Binder mutations at a mixed greasy and charged site on a PemK/MazF family toxin

How does a small protein hold a surface that is oily in one place and positively charged in the next? The target is a PemK/MazF family toxin from Lactobacillaceae, the toxin half of a type II toxin-antitoxin system. Its site offers greasy side chains (Ile30, Ile38, Phe40, Phe52, Leu56, Leu108), two arginines (Arg36 and Arg78), and stretches of backbone that can still hydrogen-bond. A binder has to bury the first group, answer the charge of the second and pair with the third. Everything below, structures and binding effects alike, is inferred by computation and has not been observed in an experiment.

Target sequence: MTNIHPMQLYIANVPFDEGHISKVRPALVIEVTAQRVIVFKITSQHSNKSDFIQRLYYPIKQWQLAGLNEPSYVDTHRAYALTRERVFAYRPIGELTLLDVVNLSTFLKQQHFL

The binder is a nanobody, which reaches the target through three loops, CDR1, CDR2 and CDR3. Its residues are numbered sequentially along the chain shown.

Starting binder sequence: EVQLLESGGGLVQPGGSLRLSCAASGRTVDDLNMGWFRQAPGKGREFVATISQVFGSTYYGDSVKGRFTISRDNSKNTAYLQMNSLRAEDTAVYYCAAGEDWHIFVHNPENYDYWGQGTQVTVSS

Folding the sequences together gives this model.
């Protein structure tokens, strides 16, 4: 069994923003704590849209090399602190390329108000 | 149930320092996004600082940047706010806050799930 590390992509059971329903979906691991795996959601849907929300979606440049099946975005609006059983650690998707790791870091710094 | 208890408030002269503590129970502070807000009489709740579980980053409100430092001590399950170079306008009730999920809008109090009851800081000449 592979240990979960930052910048890896897994299938995870992530709550909706409303908090009562969850969905099994691709997720990007940002950090791993003693009791939690911190993730951003991955989405291929850009069309539901508010211009404000779309500015928080990082477009993954090398999504195919990362193991994703279609052009995808990192939804940086909210990171979810998942219990470990919500992450399907034995079924990794892949991991972000170095290009996308650097680009995501830059994208987040611009959002965190340089 | 997560509970937060602030301490360390008091009366201090301008230019002085105080260290606020926020003791957490029910959850470890390294699993939470810990923050400080303050509210002066007749004003809304103002963001002061947060220490994020995402990237281990700290963020500060513009009015306190360079003077205040947020930190945490996992062994004591406590978050701290070191307040230096205090000014009269820093007079407020200071609230500890914690959020389970990280939100990019760290200054919005609605994005924090747990709140302490507050500790008074008074800076008087």
């Amino acid at each position: 069994m592979t240990n979960i590390h930052p910048m890896q992509l897994y299938i995870a059971n992530v709550p909706f923003d409303e908090g009562h329903i969850s969905k099994v979906r691709p997720a990007l691991v940002i950090e791993v704590t003693a009791q939690r795996v911190i993730v951003f959601k991955i989405t291929s849907q850009h069309s539901n849209k508010s211009d404000f929300i779309q500015r928080l979606y990082y477009p993954i440049k090398q999504w195919q090399l990362a193991g994703l099946n279609e052009p995808s975005y990192v939804d940086t609006h909210r990171a979810y602190a998942l219990t470990r059983e919500r992450v399907f650690a034995y079924r990794p998707i892949g991991e972000l390329t170095l290009l996308d790791v650097v680009n995501l870091s830059t994208f987040l710094k611009q959002q965190h108000f340089l | 149930e997560v509970q937060l208890l602030e301490s360390g408030g008091g009366l201090v002269q301008p230019g002085g320092s105080l260290r606020l503590s926020c003791a957490a129970s029910g959850r470890t502070v390294d699993d939470l996004n810990m923050g400080w807000f303050r509210q002066a009489p007749g004003k809304g709740r103002e963001f002061v600082a947060t220490i994020s579980q995402v990237f281990g980053s700290t963020y500060y409100g513009d009015s306190v940047k360079g003077r205040f430092t947020i930190s945490r001590d996992n062994s004591k399950n406590t978050a701290y706010l070191q307040m230096n170079s205090l000014r009269a306008e820093d007079t407020a009730v200071y609230y500890c806050a914690a959020g389970e999920d990280w939100h990019i809008f760290v200054h919005n109090p609605e994005n924090y799930d747990y709140w302490g009851q507050g500790t008074q800081v008074t800076v008087s000449s």

In the starting model, CDR3 carries much of the contact: Asp101 pairs with target Arg78, Trp102 and Ile104 make backbone hydrogen bonds to Ala79 and His77, and Phe105 packs against Phe52 and Leu56. CDR2 adds Gln53 on Ile38 and Phe55 on Ile30 and Leu108. Each trial mutates the template, meaning the best design so far.

1. Does p.Glu110Lys strengthen how the binder holds onto the target? Glu110 lies in CDR3 and has no steady contact with the target. The mutation swaps a negative side chain for a positive one.
Result: Yes, binding is predicted to strengthen, and the variant becomes the template. Lys110 does not touch the target either. Elsewhere in CDR3, His107 now packs on target Leu114 and hydrogen-bonds to its backbone. The effect may be indirect, but the contacts do not show how the new charge would cause it.

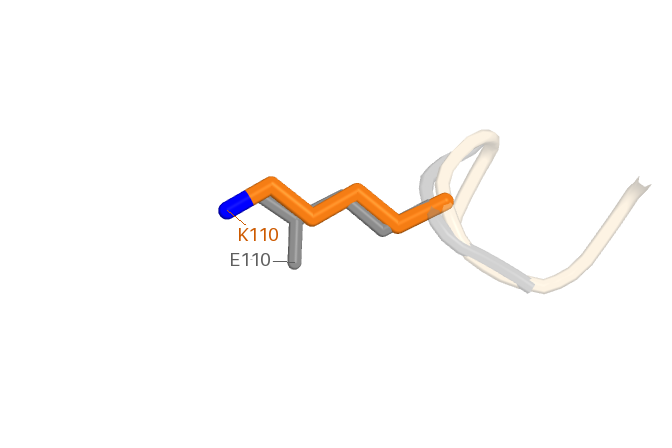
Close-up of p.Glu110Lys, with the old side chain in gray and the new one in orange; target residues would be blue, but none is close enough to be drawn. These views use one predicted model apiece and draw its polar contacts as dashes; the text goes by what most predictions agree on, which may be fewer bonds.

2. Is the effect of p.Asp101Asn on affinity positive, negative, or null? Asp101, in CDR3, forms a salt bridge with target Arg78, packs on Arg78, Ala79 and Tyr80, and hydrogen-bonds to the backbone of Ala81. Asparagine is nearly the same size but carries no charge.
Result: Negative, by a wide margin in the prediction, so the template stands. The model cannot place this variant reliably, which leaves no new contacts to read. The likely reason is the lost charge, since neutral asparagine cannot form a salt bridge with Arg78.

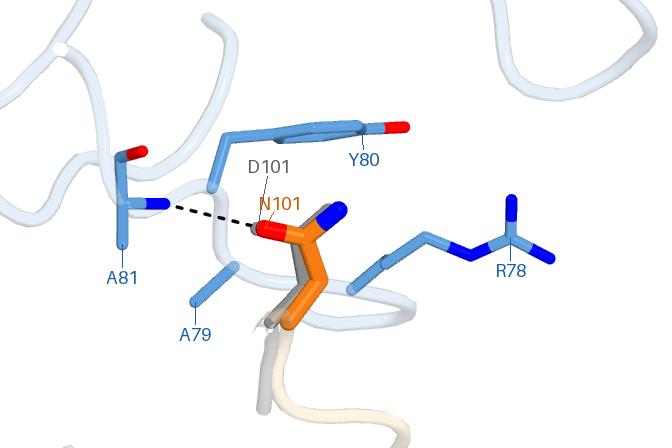
Close-up of p.Asp101Asn with target residues Arg78, Ala79, Tyr80 and Ala81.

3. Is the p.Asp101Glu variant a stronger or weaker binder than the running best? The position is the same, with the same contacts to Arg78, Ala79, Tyr80 and Ala81. This time the negative charge stays and the side chain grows longer.
Result: Weaker, according to the prediction, and the template is kept. Glu101 still forms the salt bridge with Arg78 and the hydrogen bond to the backbone of Ala81, but it now packs on Tyr80 and Ala81 rather than on Arg78 and Ala79. His107 also loses its hydrogen bond to Leu114. Perhaps the longer acid fits this spot less well, even with its charge intact.

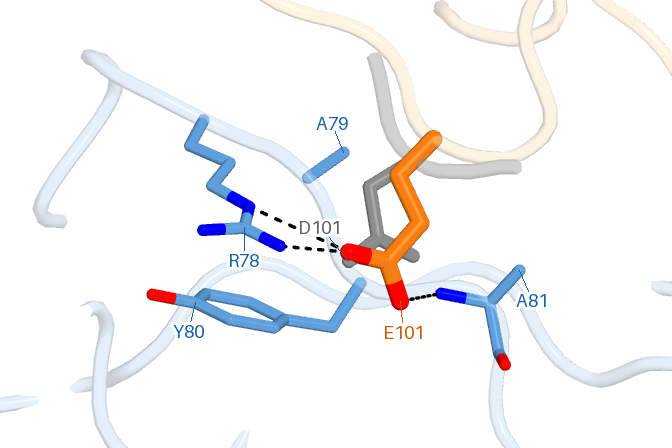
Close-up of p.Asp101Glu with target residues Arg78, Ala79, Tyr80 and Ala81.

4. Do p.Phe55Tyr, p.Tyr59Glu, p.Glu100Gly and p.Ile104Val together strengthen how the binder holds onto the target? In CDR2, Phe55 packs on Ile30 and Leu108, while Tyr59 has no steady contact in this template. In CDR3, Glu100 only grazes Ala81, and Ile104 packs on Leu56, His77 and Gln111 and shares a backbone hydrogen bond with His77.
Result: No, binding is predicted to get much weaker, and none of the four is carried forward. The variant has no dependable modelled position, so its contacts cannot be compared. The four mutations arrive together, and nothing here shows which of them does the harm.

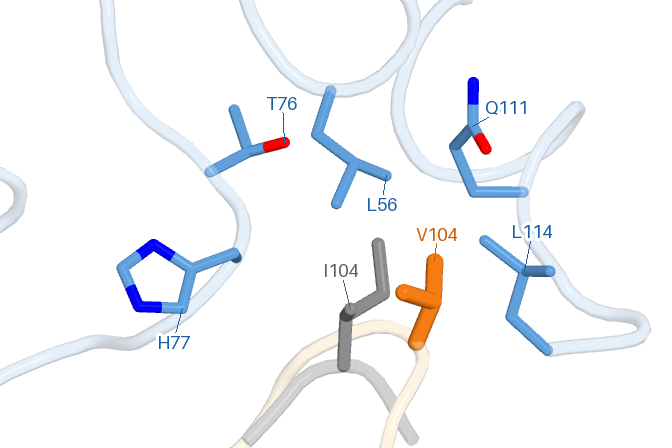
Close-up of p.Ile104Val, the variant laid onto the earlier design's pose, with target residues Leu56, Thr76, His77, Gln111 and Leu114.

5. Is the effect of p.Ser52Ala on affinity positive, negative, or null? Ser52 is in CDR2 and makes no steady contact with the target. Alanine is slightly smaller and lacks the hydroxyl group.
Result: Positive, as predicted, and Ala52 joins the template. The new residue touches nothing on the target, but its surroundings change. Asp31 trades a hydrogen bond to Thr33 for a salt bridge with Arg36 and packing on Gln35, and Val54 reaches Ile38. Phe55 loses Leu108, and Asp101 loses Ala79. The new salt bridge may help, though why this mutation should bring it about is not clear from the contacts.

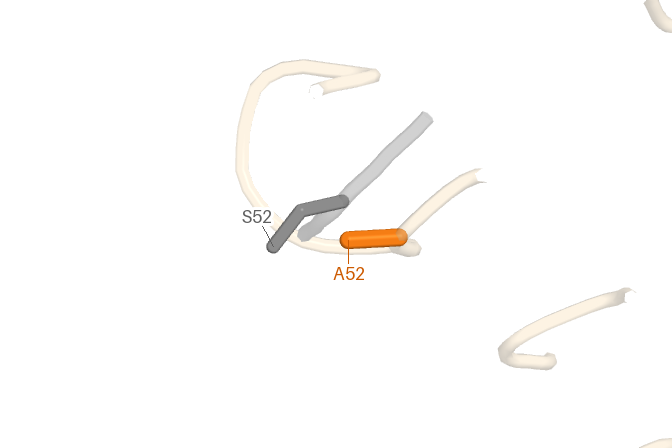
Close-up of p.Ser52Ala, with no target residue close enough to be drawn.

6. Is the p.Gln53Leu variant a stronger or weaker binder than the running best? Gln53, in CDR2, packs on target Ile38. Leucine is of similar size but fully greasy.
Result: Neither; it is predicted to be about on par, and the template stays as it was. Leu53 packs on the same Ile38. Around it, Asp31 regains its hydrogen bond to Thr33 but loses Gln35, and Val54 loses Ile38. Gains and losses may roughly cancel, with either side chain able to cover Ile38.

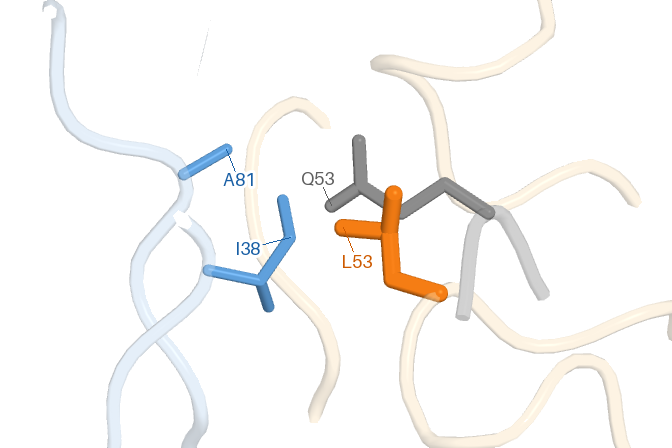
Close-up of p.Gln53Leu with target residues Ile38 and Ala81.

7. Does p.Val54Phe strengthen how the binder holds onto the target? Val54, in CDR2, packs on Ile30 and Ile38. Phenylalanine is also greasy, but much larger.
Result: No, binding is predicted to get weaker, and Val54 stays. Phe54 keeps Ile38 and adds Ala79 but gives up Ile30. Meanwhile Gln53 loses Ile38 and Asp31 loses Gln35. The bulky ring may be crowding its neighbors in this version of the binder.

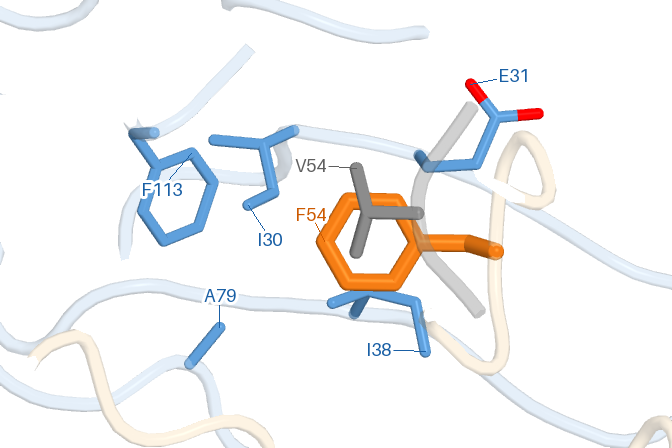
Close-up of p.Val54Phe with target residues Ile30, Glu31, Ile38, Ala79 and Phe113.

8. Is the effect of p.Asp31Val on affinity positive, negative, or null? Asp31, in CDR1, forms a salt bridge with Arg36 and packs on Gln35 and Arg36. Valine is greasy and uncharged.
Result: Negative, and strongly so in the prediction; Asp31 stays in the template. Val31 makes only a marginal contact with Thr33. The simplest inference is that an uncharged side chain cannot answer the positive charge of Arg36.

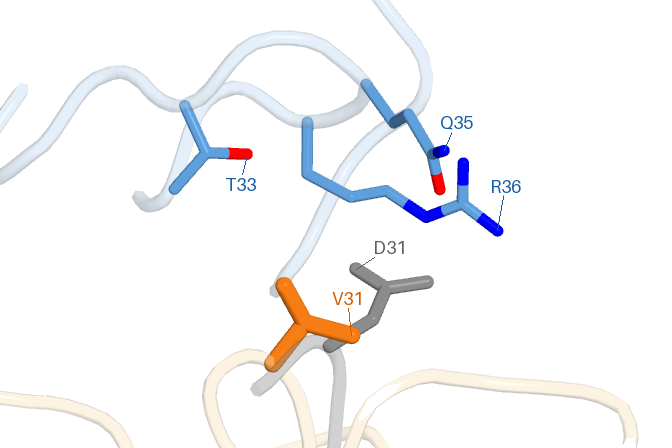
Close-up of p.Asp31Val with target residues Thr33, Gln35 and Arg36.

9. Is the variant with p.Asp31Ile, p.Gln53Val, p.Val54Phe and p.Gly56Ser a stronger or weaker binder than the running best? Asp31 has its salt bridge with Arg36, Gln53 packs on Ile38, Val54 packs on Ile30 and Ile38, and Gly56 has no steady contact.
Result: Stronger, the prediction says, and all four mutations enter the template. The whole binder shifts on the target. Ile31 barely meets Thr33, Val53 keeps Ile38, and Phe54 now packs on Ile30, Phe40 and Leu108. Asp30 gains hydrogen bonds to Thr33 and to the backbone of Ala34 and Gln35. These new contacts may make up for the lost salt bridge, but the four contributions cannot be separated.

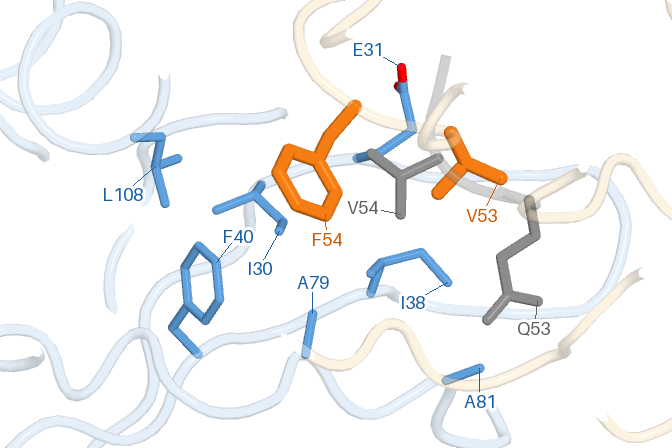
Close-up of p.Val54Phe and p.Gln53Val with target residues Ile30, Glu31, Ile38, Phe40, Ala79, Ala81 and Leu108.

10. Does p.His103Tyr strengthen how the binder holds onto the target? His103, in CDR3, packs on target Arg78. Tyrosine is larger and brings a hydroxyl group.
Result: No, binding is predicted to get far weaker, and His103 remains. Tyr103 still packs on Arg78 and even adds a hydrogen bond to it. Yet Asp30 loses its hydrogen bonds to the backbone of Ala34 and Gln35, and Tyr59 loses its own to the backbone of Leu108. The larger side chain may disturb the fit at a distance, at a cost one added bond does not repay.

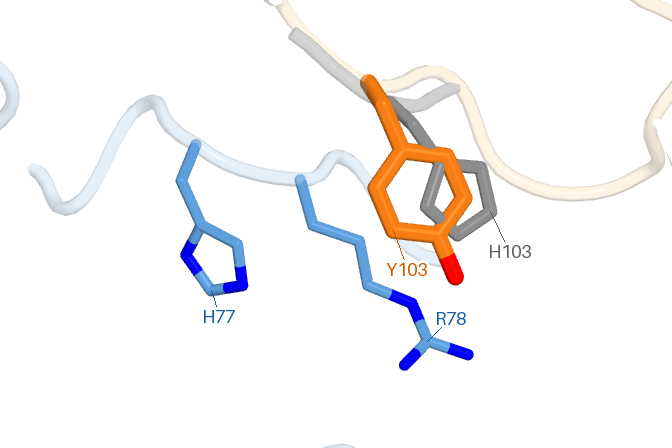
Close-up of p.His103Tyr with target residues His77 and Arg78.

11. Is the effect of p.Phe55Asn on affinity positive, negative, or null? In the shifted pose, CDR2 residue Phe55 packs on Met7, Leu104, Ser105 and Leu108. Asparagine is smaller and polar.
Result: Negative, with a large predicted loss, so Phe55 is kept. Asn55 has no steady contact with the target. Phe54 also leaves Phe40, and Tyr59 loses its hydrogen bond to Leu108. A small polar side chain is a poor replacement for an aromatic ring on a mostly greasy patch.

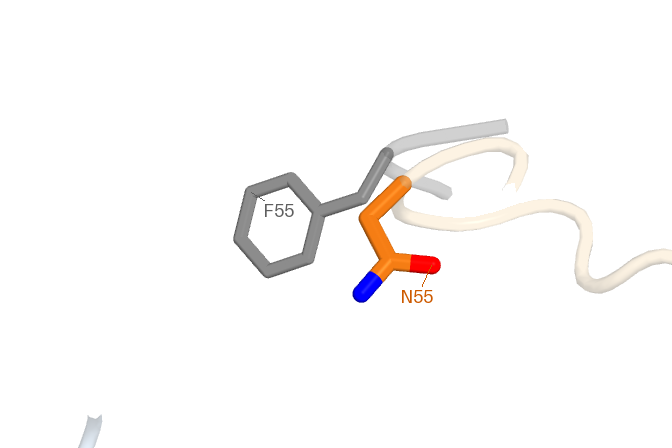
Close-up of p.Phe55Asn, the old binder laid onto the new pose, with no target residue close enough to be drawn.

12. Is the p.Asp101Leu variant a stronger or weaker binder than the running best? Asp101 still has its salt bridge with Arg78, its packing on Arg78, Ala79 and Tyr80, and its hydrogen bond to the backbone of Ala81. Leucine offers grease in place of charge.
Result: Much weaker, in the model's estimate, and the template is unchanged. No trustworthy placement comes out, so there are no new contacts to compare. Leucine can neither pair with Arg78 nor hydrogen-bond through its side chain, which probably accounts for the loss.

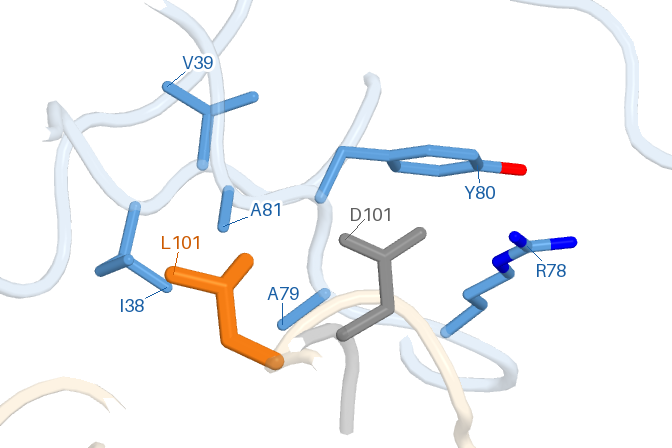
Close-up of p.Asp101Leu, the variant laid onto the earlier design's pose, with target residues Ile38, Val39, Arg78, Ala79, Tyr80 and Ala81.

13. Does p.Trp102Met strengthen how the binder holds onto the target? Trp102, in CDR3, packs on Phe40, Ala79 and Leu108, and its backbone hydrogen-bonds with that of Ala79. Methionine is greasy and flexible but has no ring.
Result: No, binding is expected to become far weaker, and Trp102 stays. The variant's position on the target is too uncertain to interpret. The loss of a broad, rigid aromatic surface is a plausible cause.

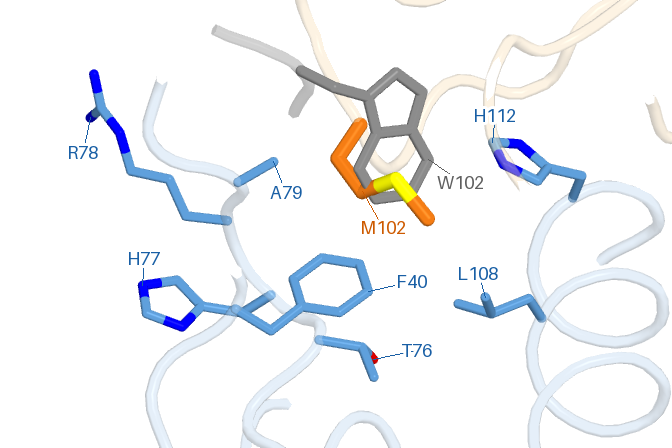
Close-up of p.Trp102Met with target residues Phe40, Thr76, His77, Arg78, Ala79, Leu108 and His112.

14. Is the effect of p.Asp30Tyr on affinity positive, negative, or null? Asp30, in CDR1, hydrogen-bonds to Thr33 and to the backbone of Ala34 and Gln35, and packs on Gln35. Tyrosine is large, aromatic and uncharged.
Result: Negative, and the predicted drop is large; Asp30 is retained. Tyr30 packs on Gln35 and Arg36 but makes none of the old hydrogen bonds. Tyr59 loses its bond to the backbone of Leu108 as well. Added packing apparently does not replace the small acid's polar contacts.

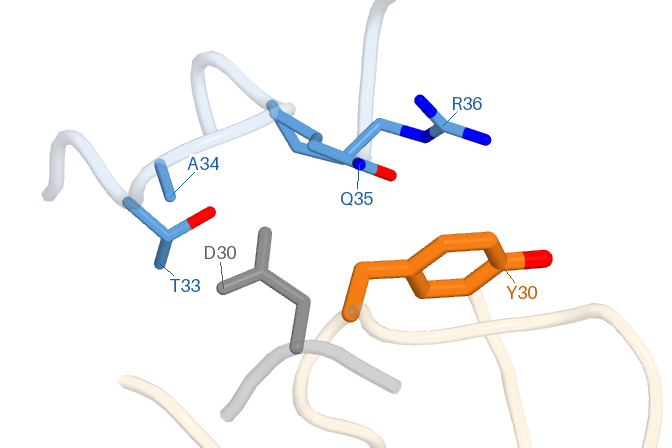
Close-up of p.Asp30Tyr with target residues Thr33, Ala34, Gln35 and Arg36.

15. Is the p.His103Trp variant a stronger or weaker binder than the running best? His103 packs on Arg78, as before. Tryptophan is the largest aromatic side chain.
Result: Weaker by a large margin, again as a prediction, so histidine stays. Trp103 packs on both His77 and Arg78, yet Asp101 loses Tyr80 and Tyr59 loses its hydrogen bond to Leu108. Size is the likely problem, as the extra bulk comes with losses at neighboring contacts.

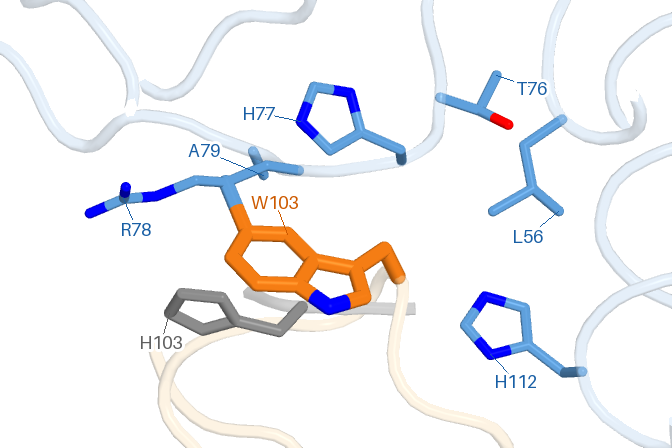
Close-up of p.His103Trp with target residues Leu56, Thr76, His77, Arg78, Ala79 and His112.

16. Does p.Trp102Phe strengthen how the binder holds onto the target? Trp102 packs on Phe40, Ala79 and Leu108 and shares its backbone hydrogen bond with Ala79. Phenylalanine is smaller but still aromatic.
Result: No, binding is predicted to stay roughly where it was, and the template keeps Trp102. Phe102 retains the backbone hydrogen bond, but the steady side-chain packing is gone. That loss would suggest a weaker binder, so the contacts do not fully explain the result; a remaining aromatic ring may be enough.

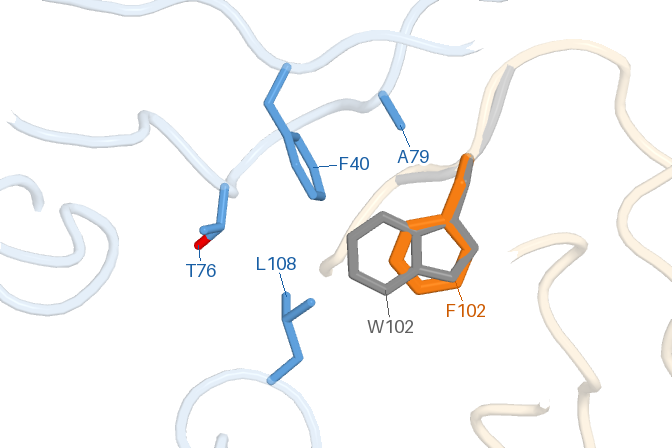
Close-up of p.Trp102Phe with target residues Phe40, Thr76, Ala79 and Leu108.

The best design is the variant from trial 9, which carries p.Asp31Ile, p.Ser52Ala, p.Gln53Val, p.Val54Phe, p.Gly56Ser and p.Glu110Lys. It is predicted to bind far better than the starting binder.

Final binder sequence: EVQLLESGGGLVQPGGSLRLSCAASGRTVDILNMGWFRQAPGKGREFVATIAVFFSSTYYGDSVKGRFTISRDNSKNTAYLQMNSLRAEDTAVYYCAAGEDWHIFVHNPKNYDYWGQGTQVTVSS

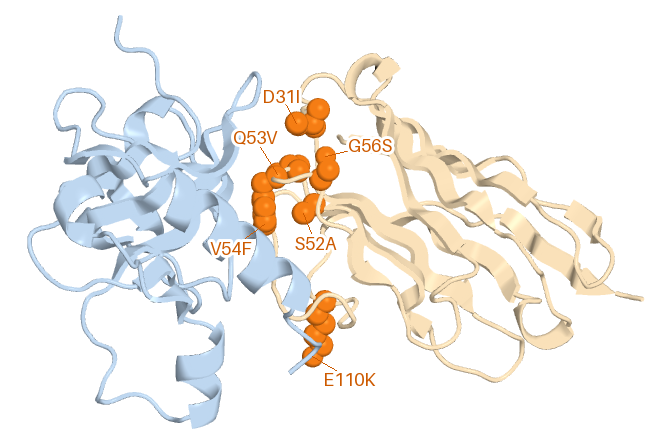
The whole final complex, with the target in pale blue, the binder in pale orange, and the side chains that differ from the start as orange spheres.

What does this target want from a binder? The predictions favor a short acid at position 101, facing Arg78: glutamate keeps the charge but loses some binding, while asparagine and leucine lose far more. Position 102 favors an aromatic residue, since phenylalanine matches tryptophan and methionine does not. Position 103 favors histidine over the bulkier tyrosine and tryptophan, even though both still touch Arg78.

In CDR2, position 55 calls for a greasy aromatic side chain against Leu104 and Leu108, and asparagine fails there. Position 53 is tolerant, as glutamine and leucine score alike and valine also covers Ile38 in the final design. Position 54 depends on its setting: phenylalanine weakens the earlier template on its own, yet belongs to the group that improves it.

In CDR1, aspartate at position 30 suits the hydrogen-bonding edge at Thr33, Ala34 and Gln35 once the binder has shifted. Position 31 is less settled, because losing its acid is costly alone but acceptable within that same group. Ile104 and Phe105 pack on greasy target residues, but neither is tested alone. The gains from Ala52 and Lys110 come without direct contact, so they are weaker grounds for a general rule. The predictions advise against removing the charge that faces Arg78, placing small polar groups on the greasy patch, or adding bulk at position 103.